A phenylalanine juts from a helix in the middle of this site, with leucines to either side and charged residues around the rim. It belongs to the target, a bacterial nucleotidyltransferase substrate-binding protein.

Target sequence: MRKSEVVLKIQAFERALERLKEAVERAVDDLDKDGVIQRFEFTVELLWKTLKAVLEYHGVECYSPRNCIKEAFKANLIDDDEIIFDMLEDRNLSSHVYSKEMSEKIFERIKNVYLEYLERLDLRARL

The starting binder, 75 residues long: RSIVERFEAFLADLFEMFLLADGDFTADDLADYARAFFDRLSTAATPGERERLRELFERFERALRELEEERRRRQ

Predicted starting complex, target first:
Amino acid sequence: MRKSEVVLKIQAFERALERLKEAVERAVDDLDKDGVIQRFEFTVELLWKTLKAVLEYHGVECYSPRNCIKEAFKANLIDDDEIIFDMLEDRNLSSHVYSKEMSEKIFERIKNVYLEYLERLDLRARL
Amino acid sequence: RSIVERFEAFLADLFEMFLLADGDFTADDLADYARAFFDRLSTAATPGERERLRELFERFERALRELEEERRRRQ
């Protein structure tokens, strides 16, 4: 994969993360929080696909979300694979969430834990 | 912002990601994310708002598929 193509994938992730951050900051009602959760789902999907692209640029192949996260950790693209595994679990839970209590807990983890970790990633520096 | 405006902003962001992340998502993938939020907003929408949400979703799906087809034709 060309370096320029990987840069565009990183840009897509960075913009998704920016929009997620904005959505969290603006959230006031349950519908807003549901919108945050939906943005989080595709942001997490984009994250592991972006890690896959960076890994492939460096000659490392991976084929599933969990495998790509493990390889990214081994390659020092990320320093905490467990928090990203937690994100994948919440992404899966949110696809089947029908309770306000569960949605609120997922929203709070996005706001207070996941967003802070994701903002510290510097994938451009790892190209 | 209104329910319709919130959905419109969400769709615009998804479309931007489809543009930037070429090859990572199919049009069906993004339609699924849009459907999930459409369903949530529809629970709180008036009948008139629900109809507008549906119209926005249909235009979004059509735009996604047209872009996907254009990319395929040029490959």

All structures and effects on binding described here were inferred by computation, not observed.

That phenylalanine is F42. The binder initially surrounded it with F10, L14 and M17 from its first helix and Y33 from its second. Toward the rim, binder D13 and E16 paired with target arginines, and binder R6 and R40 with target aspartates. Each variant made two substitutions in the current lead, beginning with this design.

## Variant 1: L14A and A44L

With L14A and A44L, the modelled interface deteriorated sharply. Binder L14 had rested on target F42, whereas alanine made no steady contact, and the larger leucine at 44 only grazed target L31. Binder F10 also left F42 as F25 and L30 moved in. Disturbed packing around the ring may explain the loss.

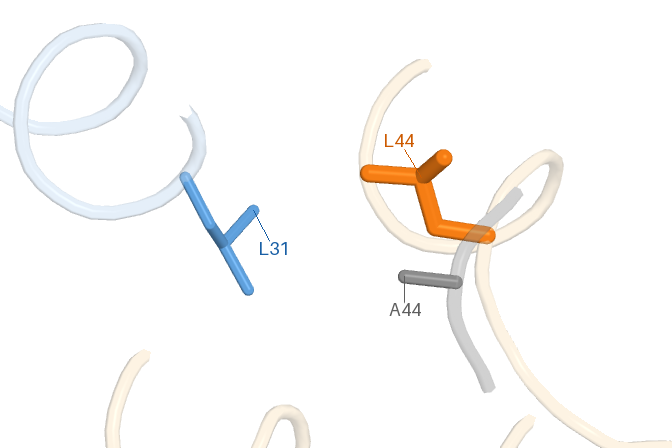
A44L beside target L31, with the old side chain in gray, the new one in orange and target residues in blue. The close-ups each come from a single predicted structure, whose polar contacts are dashed; the text follows the consensus of the predictions, so the two can differ.

## Variant 2: A9E and A21F

Combining A9E with A21F caused a steep deterioration in the model. Both alanines had hardly met the target. The glutamate now formed a salt bridge with target R26, and the phenylalanine lay against K9, A12 and L46. Despite those additions, binder F10 lost target F42, so the new bulk may have upset the central fit.

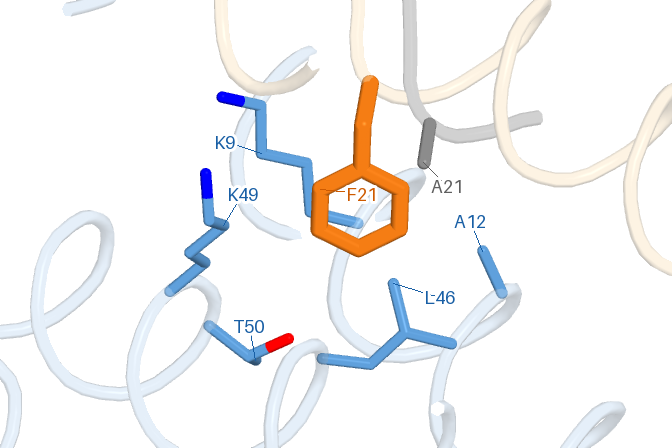
A21F with target K9, A12, L46 and K49.

## Variant 3: A9P and L20P

A9P and L20P left the modelled interface about level, and the current lead stayed. Position 9 remained peripheral. Proline at 20 gave up the leucine's contacts with target A12 and R15, while binder D22 gained a salt bridge to target K9, perhaps compensating. Prolines usually disrupt helices, but no net cost appeared here.

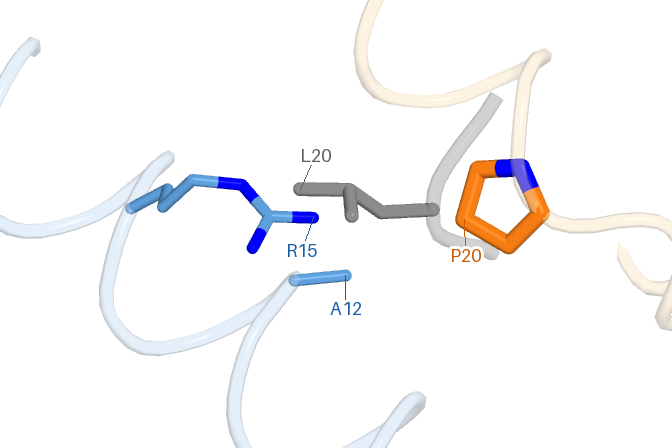
L20P near target A12 and R15.

## Variant 4: D24G and Y33I

The modelled interface deteriorated badly under D24G and Y33I. The binder adopted a different pose, with I33 against target E45, L46 and K49, where tyrosine had covered E41 and F42. Loop residue 24 traded its salt bridge to target K9 and its contacts with K49 for a backbone hydrogen bond to K9. A looser loop or the missing ring could have allowed the move.

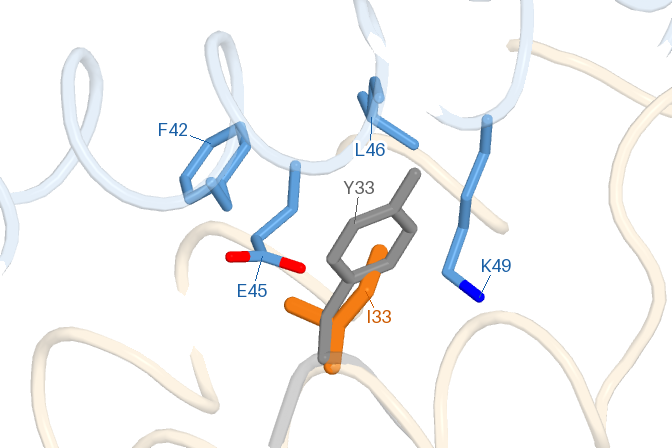
Y33I with target F42, E45, L46 and K49, the old binder laid onto the new pose.

## Variant 5: L20F and A44Y

L20F with A44Y brought a large deterioration in the predicted interface. Phenylalanine kept the leucine's contact with target R15 but lost A12, and binder D24 stopped packing against target K49. Tyrosine at 44 stayed on target L31 and added a hydrogen bond to D34. Possibly these edge positions had little room for rings.

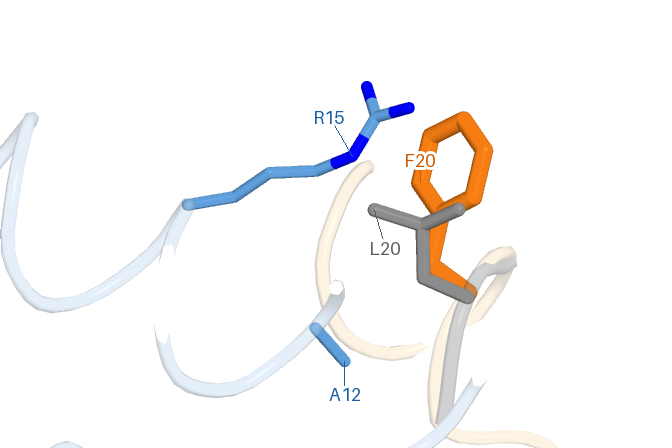
L20F beside target A12 and R15.

## Variant 6: M17I and D24A

With M17I and D24A, the modelled interface improved, and this variant became the current lead. Isoleucine retained methionine's contacts with target A12, A16 and L46, though not F42. Alanine lost the salt bridge to target K9 but preserved the backbone hydrogen bond to K49. The shorter, less flexible isoleucine may suit this nonpolar patch, although the lost contacts alone do not explain a gain.

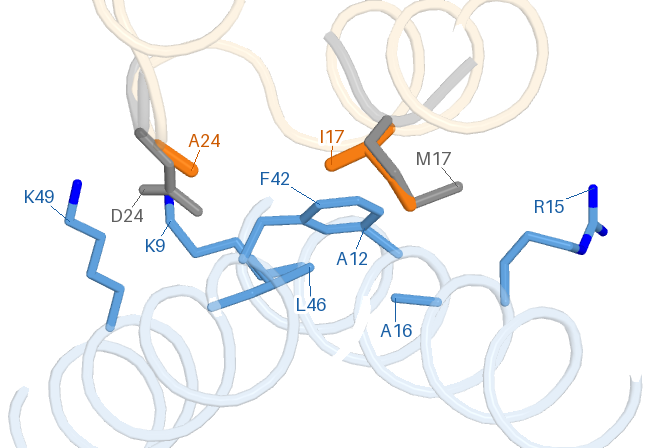
M17I and D24A among target K9, A12, A16, F42, L46 and K49.

## Variant 7: F10L and L41A

F10L and L41A improved the modelled interface, joining M17I and D24A in the current lead. Leucine at 10 still lay along target Q38 and R39 but no longer reached F42, and alanine at 41 still touched target L31. Binder F37 gained contact with L31, while A44 lost it and I17 left target A12. Smaller side chains may have let the helices settle more comfortably.

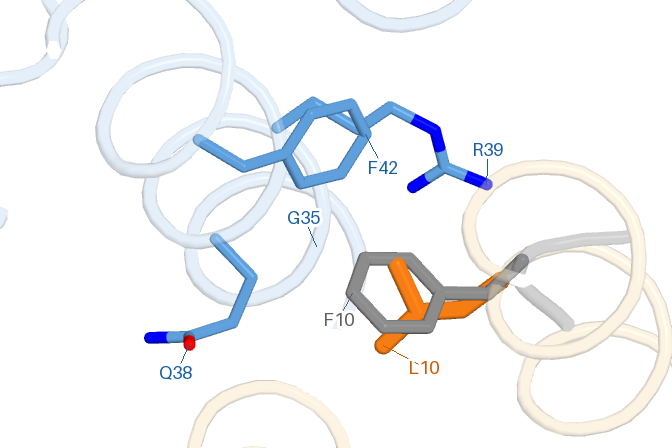
F10L with target G35, Q38, R39 and F42.

## Variant 8: F25K and F37Y

After F25K and F37Y, the modelled interface deteriorated severely. Binder F25 had by now been nestled against target F42, E45 and L46, all of which lysine merely brushed. Tyrosine at 37 kept target L31 and G35 but lost D34. Replacing a ring with a charge beside hydrophobic residues seems the likelier cost, though the added hydroxyl may have contributed.

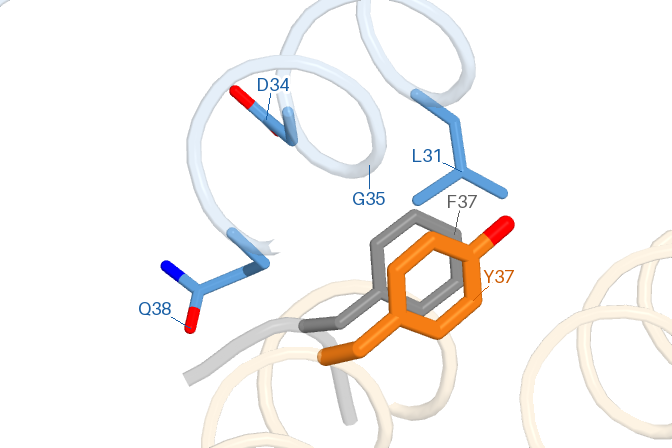
F37Y with target L31, D34, G35 and Q38.

## Variant 9: L20F and A41V

Pairing L20F with A41V made the predicted interface deteriorate. Both positions kept their target partners, A12 and R15 for residue 20 and L31 for residue 41. Elsewhere, binder F37 picked up target Q38 and F25 slipped off F42, suggesting that extra volume had nudged the binder.

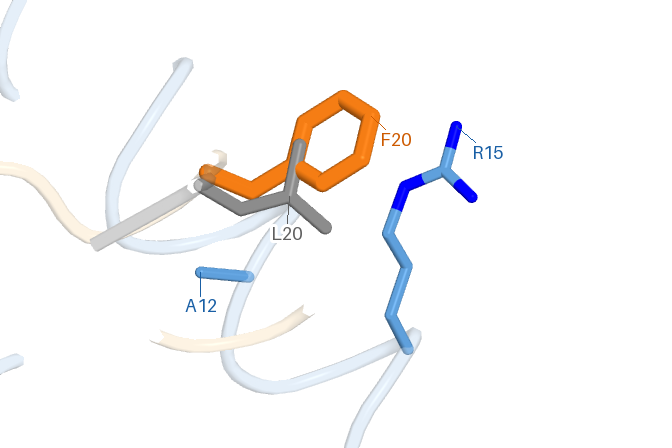
L20F against target A12 and R15.

## Variant 10: Y33R and A41V

The modelled interface deteriorated with Y33R and A41V. Arginine kept the tyrosine's contacts with target E41 and F42 and added a salt bridge to E41, while valine stayed on L31. However, binder I3 lost target L31, and R40 shifted from Y98 to L31. An aromatic may be the better neighbor for F42, but the valine could also have been responsible.

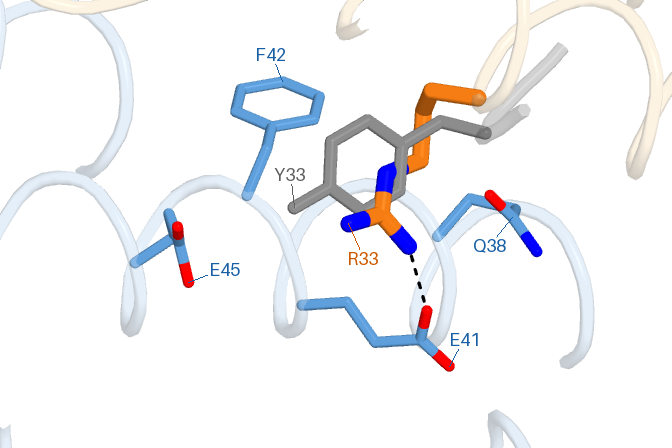
Y33R with target Q38, E41, F42 and E45.

## Variant 11: R6H and D22Q

R6H and D22Q produced a major deterioration in the model. Binder R6 had formed salt bridges with target D29 and D32. Histidine, shorter and mostly neutral, hydrogen-bonded to D32 and stayed on L31 but made neither bridge. Residue 22 lost only a glancing contact with target K9, pointing to the arginine as the probable larger loss.

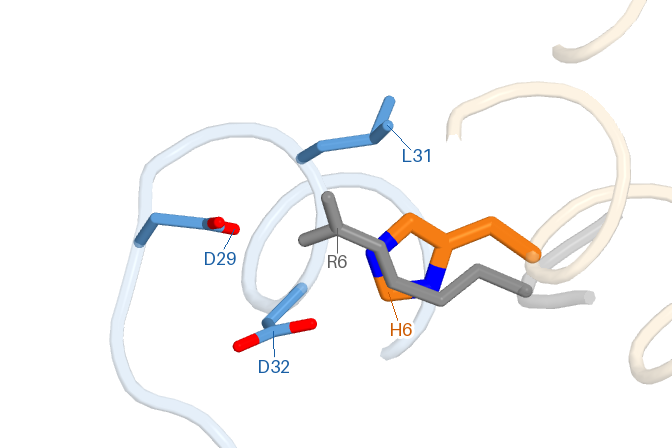
R6H beside target D29, L31 and D32.

## Variant 12: R6Y and L20V

With R6Y and L20V, the predicted interface deteriorated greatly. Tyrosine lay against target L31, D32 and G35 and hydrogen-bonded to D32, but both salt bridges disappeared. Valine left target A12 and R15 and just skimmed L8. The pose shifted, taking binder L10 off target Q38 and I17 off R15 and A16, consistent with a loosened first helix.

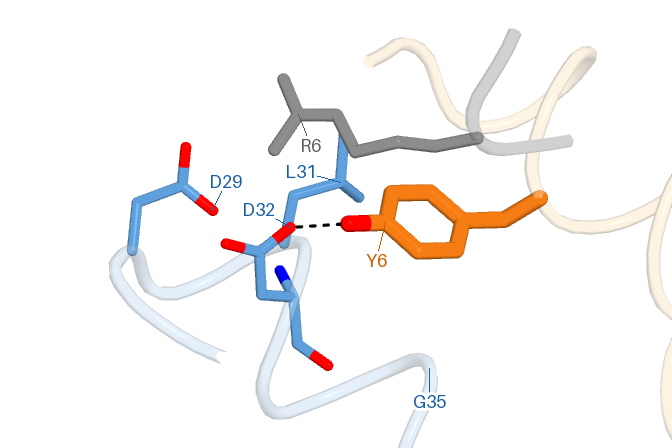
R6Y with target D29, L31, D32 and G35.

## Variant 13: A9Y and R40E

A9Y and R40E led to a heavy deterioration of the modelled interface. Tyrosine, like alanine, scarcely reached target R39. Binder R40 had lain against target Y98 and formed a salt bridge with D34. Glutamate lost both and placed a negative charge beside that aspartate, making repulsion a plausible cause.

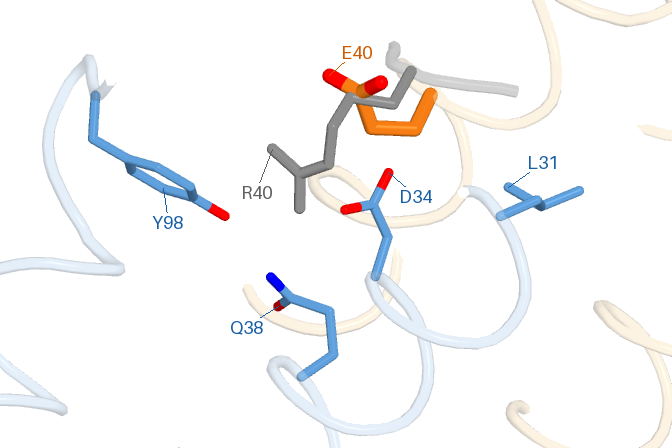
R40E with target L31, D34, Q38 and Y98.

## Variant 14: A24D and A36T

The modelled interface held roughly steady with A24D and A36T, so neither was carried forward. Restoring aspartate recovered the salt bridge to target K9 and added packing with L46 and K49, while the backbone hydrogen bond persisted. Threonine turned a faint contact with target Q38 into a firmer one. These additions apparently offered little net benefit.

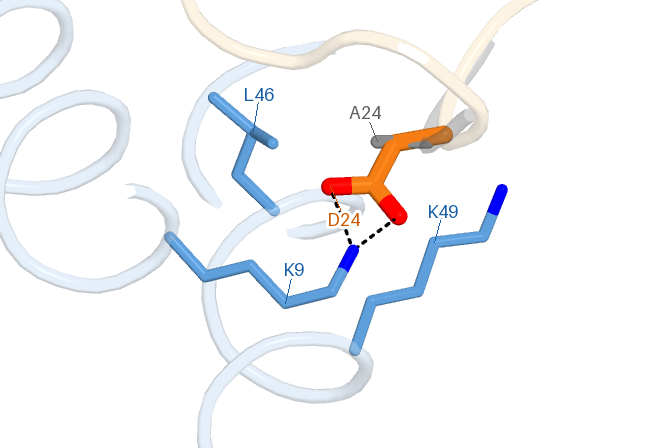
A24D with target K9, L46 and K49.

## Variant 15: L14M and L20F

Under L14M and L20F, the modelled interface deteriorated. Methionine took over the leucine's contact with target F42, and phenylalanine at 20 held R15 but lost A12. Every variant containing L20F had fallen behind, which casts suspicion on it, although it was never tested alone.

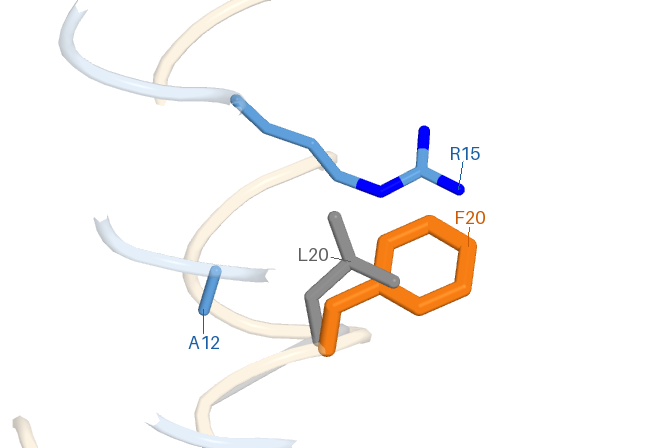
L20F next to target A12 and R15.

## Variant 16: L14A and D22N

L14A with D22N made the predicted interface deteriorate steeply. Alanine did touch target F42 this time, and asparagine, like aspartate, only grazed K9. Binder L30 again moved onto F42, and R40 lost target Y98. As in variant 1, a methyl group was probably too small to replace leucine against the ring.

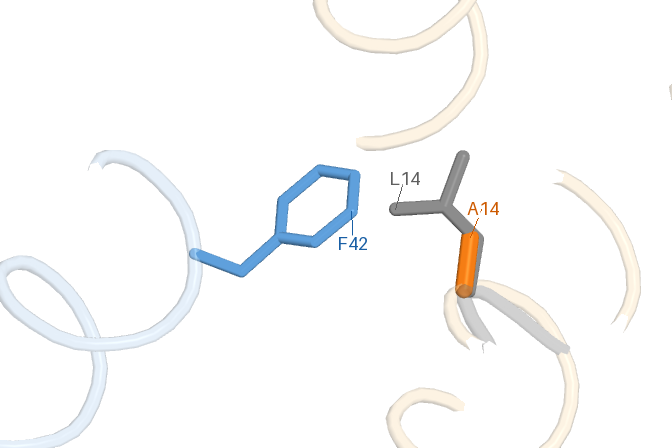
L14A beside target F42.

## What this target wants

The best design overall was variant 7, carrying F10L, M17I, D24A and L41A. Its interface was confidently predicted and improved on the start.

Final sequence: RSIVERFEALLADLFEIFLLADGAFTADDLADYARAFFDRASTAATPGERERLRELFERFERALRELEEERRRRQ

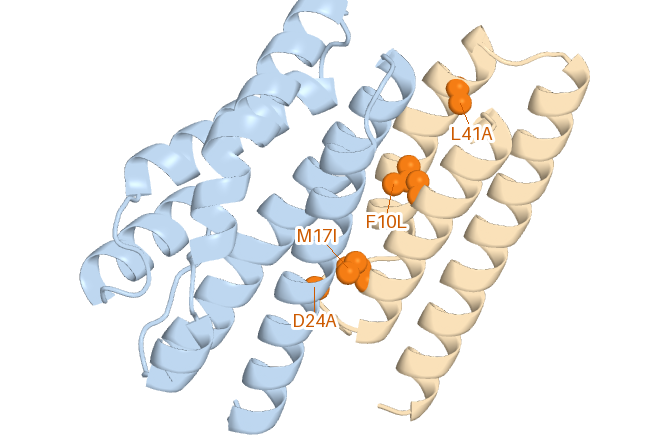
The final complex, with the target in pale blue, the binder in pale orange and side chains that differ from the start as orange spheres.

Because substitutions came in pairs, preferences at single positions remain inferences. The predictions favored a close hydrophobic fit around target F42, with leucine at binder position 14, isoleucine at 17 and aromatics at 25 and 33. They also favored modest side chains at 10 and 41, the latter sharing target L31 with binder I3 and F37.

At the rim, the models preferred arginine at binder position 6, facing target D29 and D32, and at 40, facing D34 and Y98. Binder D13 and E16 paired with target R15, R19 and R39 in both the starting and final designs but were never varied. Position 24 accepted alanine or aspartate, each with a backbone hydrogen bond to target K49.

The predictions argued against shrinking L14, putting a charge at 25, removing either anchoring arginine, or adding bulk at 20, 21, 41 or 44. Extra contacts often brought no benefit, and both improvements came with smaller or more compact side chains.